Nanobody variants against protein translation factor SUI1 homolog

The target was protein translation factor SUI1 homolog, from Spermatophyta.

Target sequence: MSELDSQVPTAFDPFADANAEDSGAGTKEYVHIRVQQRNGRKSLTTVQGLKKEYSYTKILKDLKKEFCCNGTVVQDSELGQVIQLQGDQRKNVSTFLVQAGLVKKDDIQIHGF

Starting nanobody, numbered sequentially rather than by an antibody scheme: QLQLVESGGGLVQAGGSLRLSCTASGFSYIMGWFRQGPGKEREFVASILSVVGYTNYADSVKGRFTISRDNAKNTLYLQMNSLKSEDTAVYYCAARRVTLDFDGDTDEVTIYWGKGTRVTVSS

Here is the predicted structure of the unmutated complex.
């Protein structure tokens, strides 16, 4: 039990996606949260890979309200829709996405510079 | 503490319709309906994400039940159509809250439950 003490069981979460056991679909899609520096000292956080069925503008609206930050949704020729937020919002965004049920924690990849 | 109060249960004939309501004392990003039939374990019925309105349904209710939410009233609904005797159960409103730790790992998952509202479908 000592080697497993660091793992938190999810047995008390009846909202767990029943499709979480779906390994037959193949490729697992990740949500990528990146920070990059632009225009000198300002950082930019990008969020890509959210489900296409989701309204990115509604997600952005709540992110701006929760974290009092500027942001926009842009179209990228390779990545599709991408949420851009001013500043290093990596932790704020990852926390929000999990708490809002938009992404599972294990499906998020956070990248630095 | 988040409080949830269900209403709208009752006796209805098979093939009929019923609309359940759940009023919440505060906001939650994830809400849903569960049910417990006679001699059965509590089972998932439907869920909705408040931010995007995305819904999930148990296979047994797809096409018959519709979950919706009125964010202005903090009220969750379940429209139940084409009711079957197998839908007889106590229906529970539920809300999910997640607390994350320092590194963004799941620290605690809390499920808030209402007291339930009984639905009886007679043949």
């Amino acid at each position: 039990m000592s080697e497993l003490d660091s793992q938190v069981p999810t047995a008390f979460d009846p909202f767990a996606d029943a499709n979480a056991e779906d390994s037959g679909a193949g490729t697992k899609e990740y949500v990528h949260i990146r920070v990059q520096q632009r225009n000198g000292r300002k950082s930019l956080t990008t969020v890509q890979g959210l489900k296409k069925e989701y309204s990115y503008t509604k997600i952005l609206k709540d992110l701006k309200k929760e974290f009092c930050c500027n942001g926009t949704v842009v179209q990228d020729s390779e990545l599709g829709q991408v949420i851009q937020l001013q500043g290093d919002q990596r932790k704020n965004v990852s926390t929000f996405l999990v708490q809002a049920g938009l992404v599972k924690k294990d499906d998020i990849q956070i990248h630095g510079f | 503490q988040l409080q949830l109060v269900e209403s709208g249960g009752g006796l209805v004939q098979a093939g009929g319709s019923l609309r359940l309501s759940c009023t919440a004392s505060g906001f939650s990003y994830i809400m849903g309906w569960f049910r417990q039939g006679p001699g059965k374990e509590r089972e998932f019925v439907a869920s909705i994400l408040s931010v995007v309105g995305y819904t999930n349904y148990a296979d047994s209710v797809k096409g018959r039940f519709t979950i919706s939410r009125d964010n202005a009233k903090n009220t969750l609904y379940l429209q139940m159509n084409s009711l079957k005797s197998e839908d007889t159960a106590v229906y529970y409103c539920a809300a999910r809250r997640v607390t994350l730790d320092f590194d963004g790992d799941t620290d605690e998952v809390t499920i808030y439950w209402g007291k339930g509202t009984r639905v009886t479908v007679s043949s």

Every structure and every effect on binding reported here came from computation, and none was measured.

1. The first candidate, with asparagine in place of the binder's Gly32, came out behind the starting sequence in the prediction. Gly32 had just grazed target Phe15, and with asparagine the binder could not be placed reliably on the target. There may have been too little room for a side chain beside that ring. The start remained the parent sequence, the best so far and the basis for further mutations.

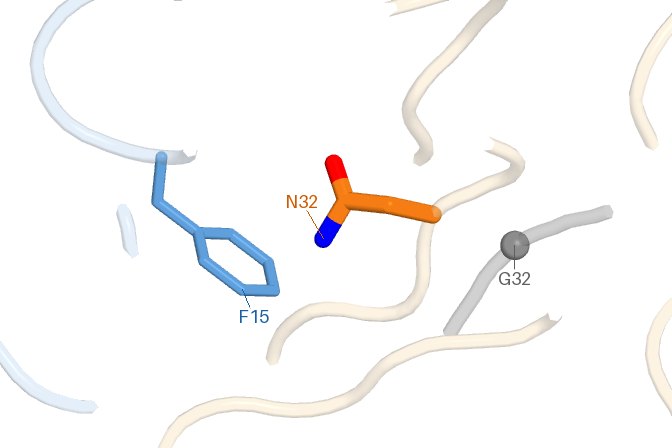
Asparagine in place of Gly32 near target Phe15, with the old residue gray, the new one orange and the target blue. Here and below, any dashes link polar atoms that lie close in one sampled model; the text follows the consensus of the predictions, so the two can differ.

2. With arginine in place of the binder's Tyr29, the prediction put the candidate behind the parent sequence. The tyrosine had hydrogen-bonded to target Glu66 and rested against target Phe96, Gln99 and Ala100, whereas the arginine variant gave no dependable complex. Arginine can pair with glutamate, but it probably made a poor substitute for the ring's packing. Tyr29 stayed.

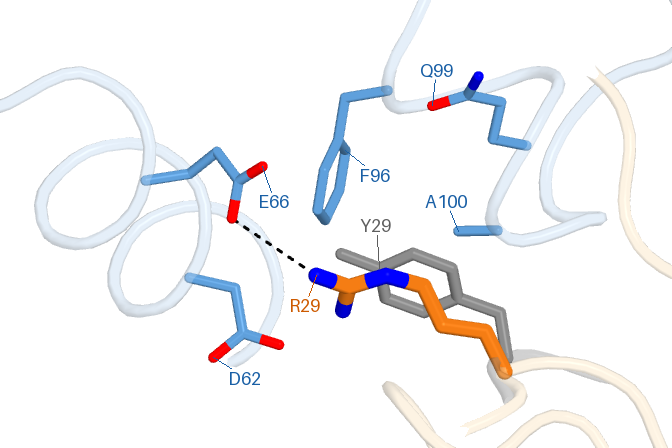
Arginine in place of Tyr29, with target Asp62, Glu66, Phe96, Gln99 and Ala100.

3. Isoleucine in place of the binder's Ser47 came out about level with the parent sequence and was not kept. Serine had lain against target Phe15, and isoleucine reached target Ala18 as well. Binder Val51 gained contact with target Ala100, but binder Leu49 left target Gly101, and binder Val98 lost its backbone hydrogen bond to target Gln99. The gains and losses may have cancelled.

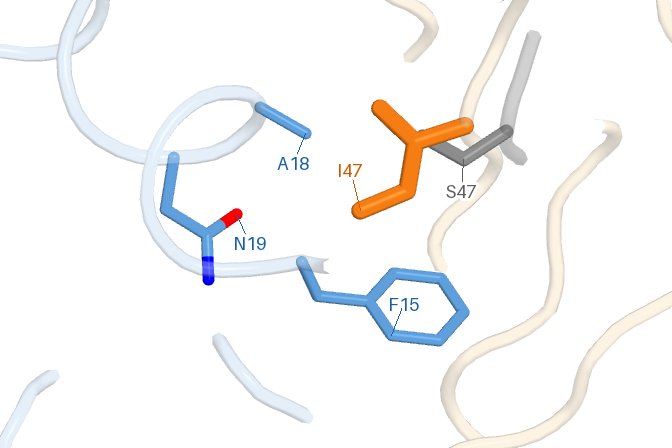
Isoleucine in place of Ser47, with target Phe15, Ala18 and Asn19.

4. Leucine in place of the binder's Ala95 left the prediction essentially unchanged. Both residues only brushed target Phe15, so the extra hydrophobic bulk apparently added no useful packing. Elsewhere, binder Leu49 lost contact with target Gly101. The parent sequence was retained.

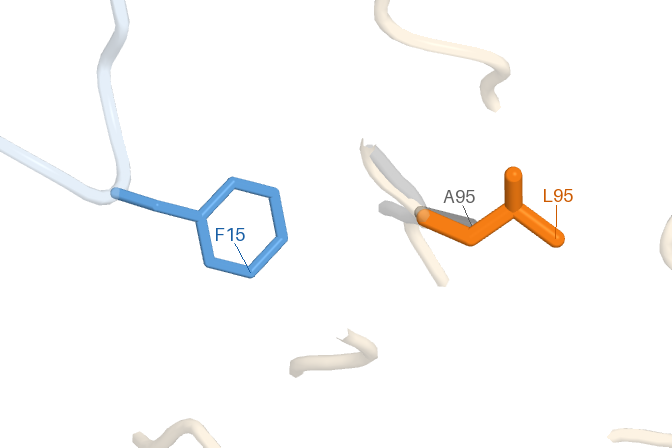
Leucine in place of Ala95, beside target Phe15.

5. A candidate with serine in place of the binder's Val109 came out ahead in the prediction and became the parent sequence. Valine had leaned on target Asp13, while serine made no lasting target contact. Binder Val51 now met target Asp62, and binder Gly104 formed a backbone hydrogen bond to target Lys105. The benefit may therefore have been indirect, through a shift in how the loops sat.

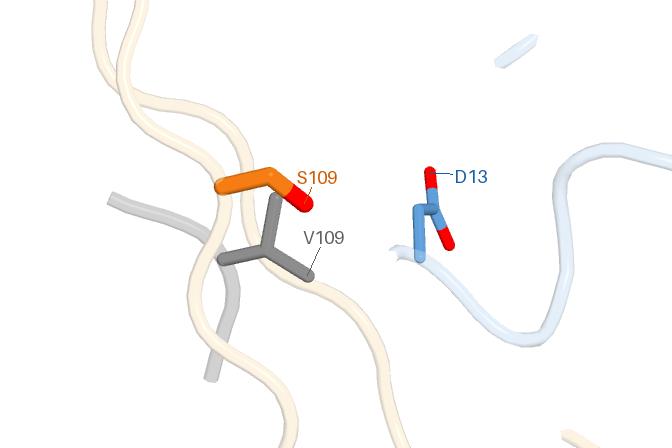
Serine in place of Val109, with target Asp13.

6. Tyrosine in place of the binder's Thr110 fell far behind in the prediction and was dropped. Threonine had held no persistent contact with the target, yet the variant's position on the target was uncertain. No lost contact of Thr110 explained this, although a bulky ring might have disturbed the long loop carrying binder Arg96 and Ile111.

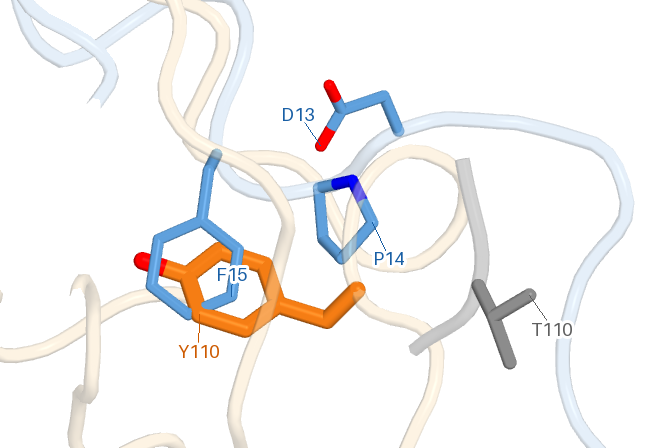
Tyrosine in place of Thr110, laid onto the parent sequence's pose, with target Asp13, Pro14 and Phe15.

7. With tryptophan in place of the binder's Phe102, candidate and parent sequence came out roughly even. Either ring made only glancing contact with target Lys91, which suggested that a larger aromatic group had little to engage here. Phe102 was kept.

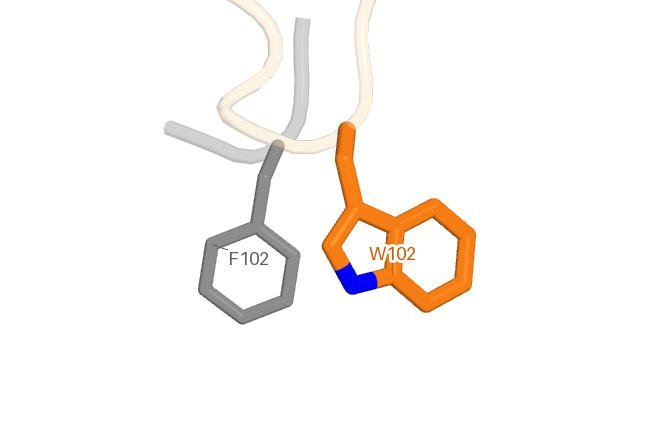
Tryptophan in place of Phe102, with no target residue near enough to be drawn.

8. This candidate combined leucine in place of the binder's Gly32 with leucine in place of its Ile111. It came out far behind in the prediction and was set aside. Gly32 had skimmed target Phe15, and Ile111 had sat against target Pro14 and Phe15, but the variant found no convincing binding arrangement. Crowding at position 32 would fit candidate 1 as well, though the effects of the two mutations could not be separated.

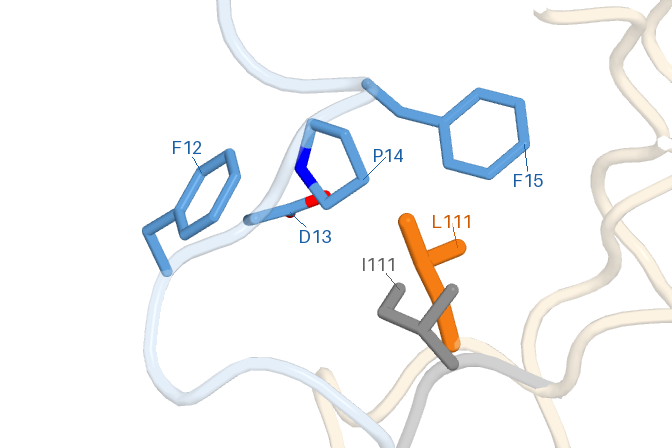
Leucine in place of Ile111, laid onto the parent sequence's pose, with target Phe12, Asp13, Pro14 and Phe15.

9. Histidine in place of the binder's Ile30 put the candidate far behind in the prediction. Isoleucine had nestled against target Phe15, Ala100 and Gly101, and with histidine no trustworthy complex emerged. This largely nonpolar patch probably suited an aliphatic side chain better than a polar ring. The parent sequence stood.

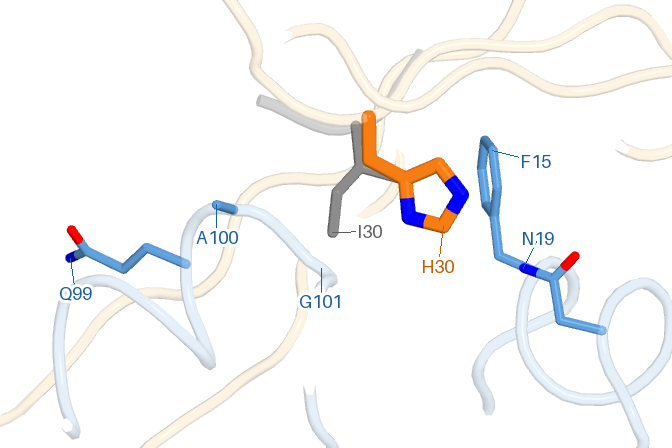
Histidine in place of Ile30, with target Phe15, Asn19, Gln99, Ala100 and Gly101.

10. Valine in place of the binder's Ile30, together with valine in place of its Ser109, came out ahead in the prediction, and both were carried forward. Val30 kept the contact with target Phe15 but gave up target Ala100 and Gly101. Val109 again met target Asp13, and binder Val98 gained contact with the target's own Val98. Because position 109 had reverted, this new parent sequence differed from the start only by Val30, which therefore accounted for its lead over the start. The shorter side chain may have fitted more easily beside target Phe15.

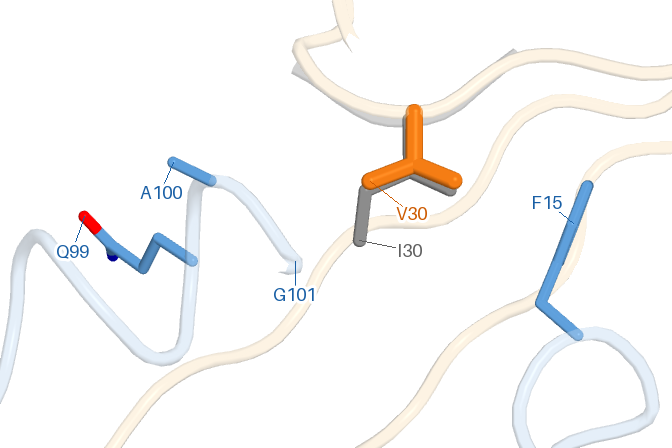
Valine in place of Ile30, with target Phe15, Gln99, Ala100 and Gly101.

11. Isoleucine in place of the binder's Leu49 moved ahead in the prediction, giving a new parent sequence. Leucine had pressed against target Tyr54, whereas isoleucine lay only lightly against target Tyr54, Ala100, Gly101 and Leu102. Binder Arg96 gained a hydrogen bond to the backbone of target Gln99, and binder Val51 lost contact with target Phe96. The changed branching may have helped by letting nearby residues settle differently.

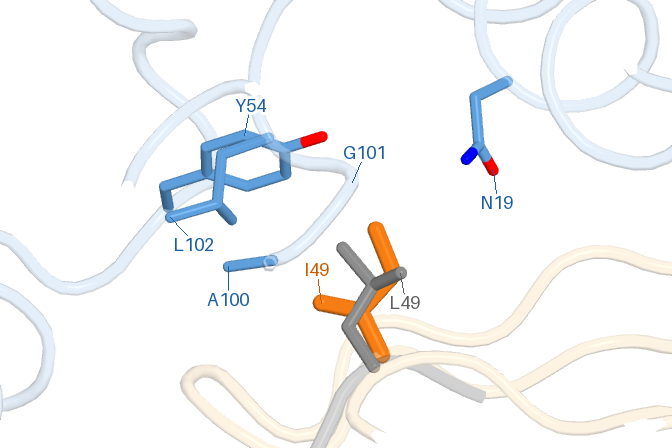
Isoleucine in place of Leu49, with target Asn19, Tyr54, Ala100, Gly101 and Leu102.

12. Tyrosine in place of the binder's Thr110, now made in the updated parent sequence, came out far behind in the prediction and was discarded. As in candidate 6, threonine had no stable target contact and the variant could not be positioned with confidence. The repeat suggested a constraint within the binder, perhaps on the shape of its loop.

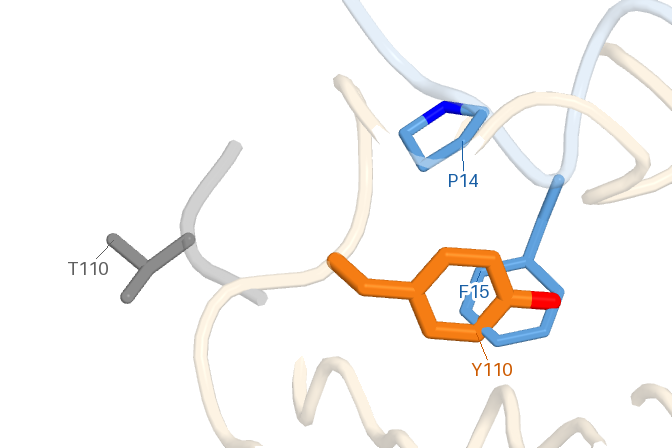
Tyrosine in place of Thr110, laid onto the parent sequence's pose, with target Pro14 and Phe15.

13. Phenylalanine in place of the binder's Met31 was paired with isoleucine in place of its Ala95. The pair came out behind in the prediction, and neither was kept. Both positions were only in marginal contact with target Phe15, before and after. Binder Asp107 gained contact with target Lys105, as did binder Trp113 with target Pro14. However, binder Arg96 lost its hydrogen bonds to the backbone of target Val98 and Gln99, and binder Val98 lost its backbone bond to target Gln99. Added bulk from either mutation may have displaced that part of the loop.

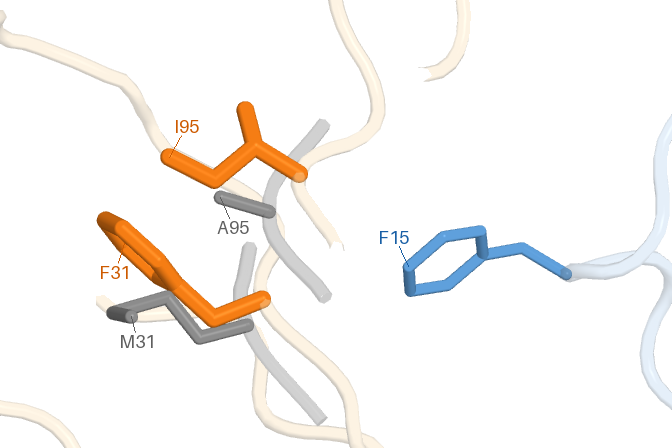
Phenylalanine in place of Met31 and isoleucine in place of Ala95, with target Phe15.

14. With leucine in place of the binder's Arg96, the candidate landed far behind in the prediction. Arginine had lain along target Asp13 and Phe15, formed a salt bridge with that aspartate, and hydrogen-bonded to the backbone of target Val98 and Gln99. The variant yielded no reliable complex, plausibly because a leucine side chain offers neither charge nor hydrogen-bond donors. Arg96 stayed.

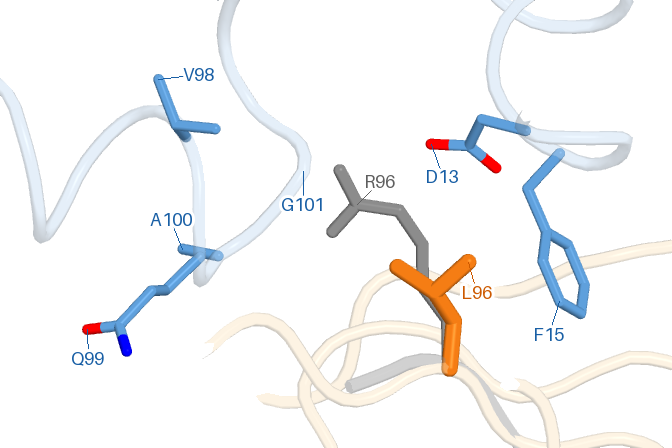
Leucine in place of Arg96, laid onto the parent sequence's pose, with target Asp13, Phe15 and Val98 through Gly101.

15. A candidate carrying asparagine in place of the binder's Gly104 and arginine in place of its Thr106 came out behind in the prediction. Gly104 had grazed target Lys91 and Thr95, while asparagine held no regular contact. Thr106 had rested on target Thr95 and Val98 and made a backbone hydrogen bond to target Lys105, which arginine merely brushed. Binder Leu100 gained contact with target Val98, and binder Phe102 with target Thr95 and Lys105. Against this, binder Arg96 lost its bonds to the target backbone, and binder Asp103 its backbone bond to target Lys91. Either the loss of a flexible glycine or a positive charge near the target's lysines could have rearranged the loop. The parent sequence was unchanged.

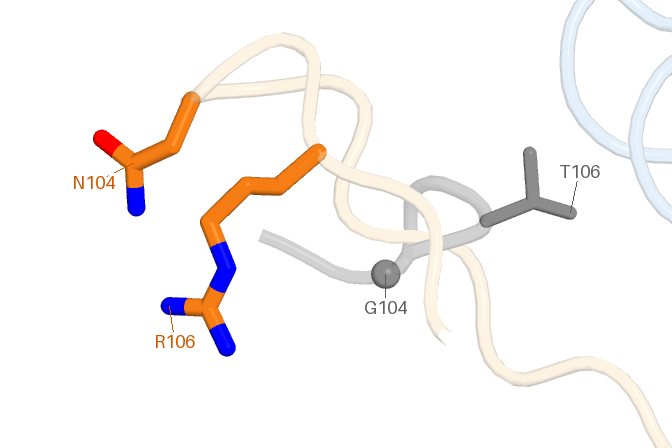
Asparagine in place of Gly104 and arginine in place of Thr106, with the old binder laid onto the new pose and no target residue near enough to be drawn.

16. Asparagine in place of the binder's Val51 finished far behind in the prediction and was not adopted. Valine had made a hydrophobic contact with target Ile59, and the variant's placement was unresolved. A polar amide was probably ill suited to that nonpolar neighbor.

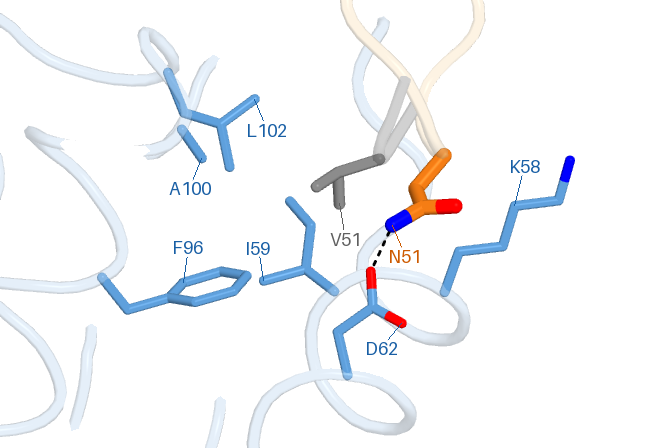
Asparagine in place of Val51, with target Lys58, Ile59, Asp62, Phe96, Ala100 and Leu102.

17. For histidine in place of the binder's Arg96, the prediction placed the candidate far behind the parent sequence. Histidine still touched target Phe15 and hydrogen-bonded to target Asp13, but the salt bridge and the bonds to the target backbone were gone. Binder Val98 also lost its packing and hydrogen bond with target Gln99, and binder Asp103 its bond to target Lys91. New contacts from binder Leu100 to target Val98 and from binder Asp105 to target Lys105 did not compensate. Arginine was retained, and its reach and charge both appeared to matter.

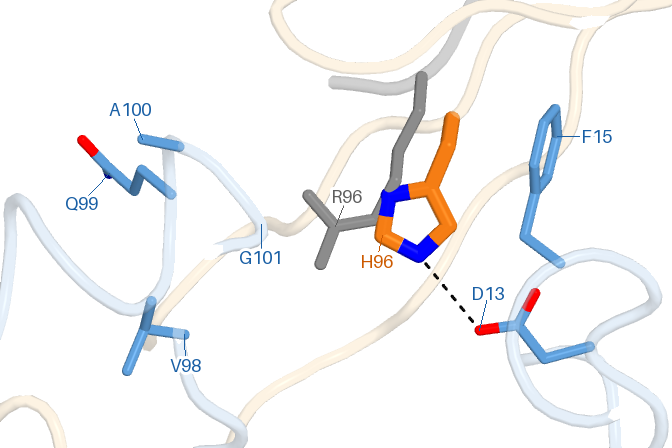
Histidine in place of Arg96, with target Asp13, Phe15 and Val98 through Gly101.

18. Leucine in place of the binder's Tyr29, combined with tyrosine in place of its Arg96, came out far behind in the prediction, so the parent sequence stood. Tyr29 had covered target Phe96, Gln99 and Ala100, and Arg96 had linked target Asp13 to the backbone of target Val98 and Gln99. No credible complex was modelled for the variant. Other replacements at each position had fallen behind on their own, so either mutation or both could have been responsible.

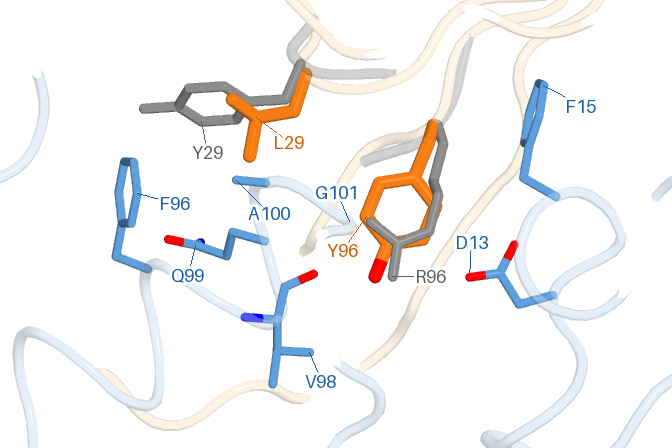
Leucine in place of Tyr29 and tyrosine in place of Arg96, laid onto the parent sequence's pose, with target Asp13, Phe15, Phe96 and Val98 through Gly101.

The best design overall was candidate 11, which differed from the start by valine in place of Ile30 and isoleucine in place of Leu49. It came out far ahead of the start in the prediction, and its interface was modelled with moderate confidence.

Final sequence: QLQLVESGGGLVQAGGSLRLSCTASGFSYVMGWFRQGPGKEREFVASIISVVGYTNYADSVKGRFTISRDNAKNTLYLQMNSLKSEDTAVYYCAARRVTLDFDGDTDEVTIYWGKGTRVTVSS

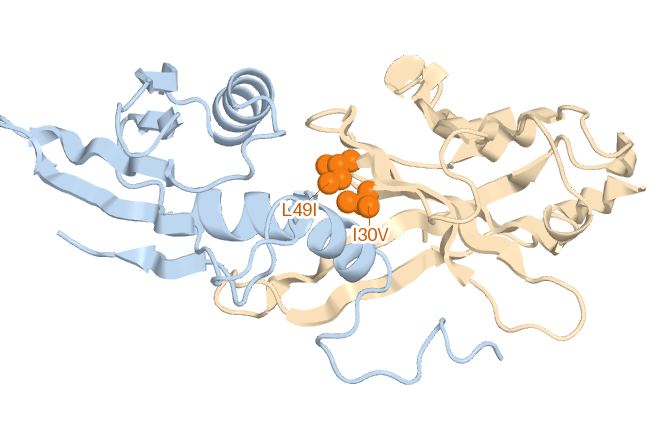
The whole final complex, with the target pale blue, the binder pale orange and the side chains that differ from the start as orange spheres.

The predictions favored a binder that surrounded target Phe15 with mostly nonpolar side chains. Binder Val30, Phe34, Ser47, Ala94 and Ile111 lined that ring, with Phe34 and Ile111 also covering target Pro14. Beside them, binder position 96 called for arginine, long and charged enough to pair with target Asp13 while bonding to the backbone of target Val98 and Gln99. Among the binder residues compared, the predictions preferred tyrosine at 29 against target Phe96, Gln99 and Ala100, valine at 30, isoleucine at 49, and valine at 51 against target Ile59. The binder loop from Val98 to Thr106 added packing and backbone hydrogen bonds, along with a salt bridge from its Asp105 to target Lys91, though these contacts were not tested individually.

The predictions argued against replacing binder Arg96, putting polar side chains at 30 or 51, enlarging Gly32, or placing tyrosine at 110, even though the last two positions had little direct contact with the target. Extra bulk at binder positions 47, 95 or 102 brought no predicted gain. What they favored was compact, branched hydrophobic residues at 30, 49 and 51, with the salt bridge and hydrogen bonds of Arg96 left intact.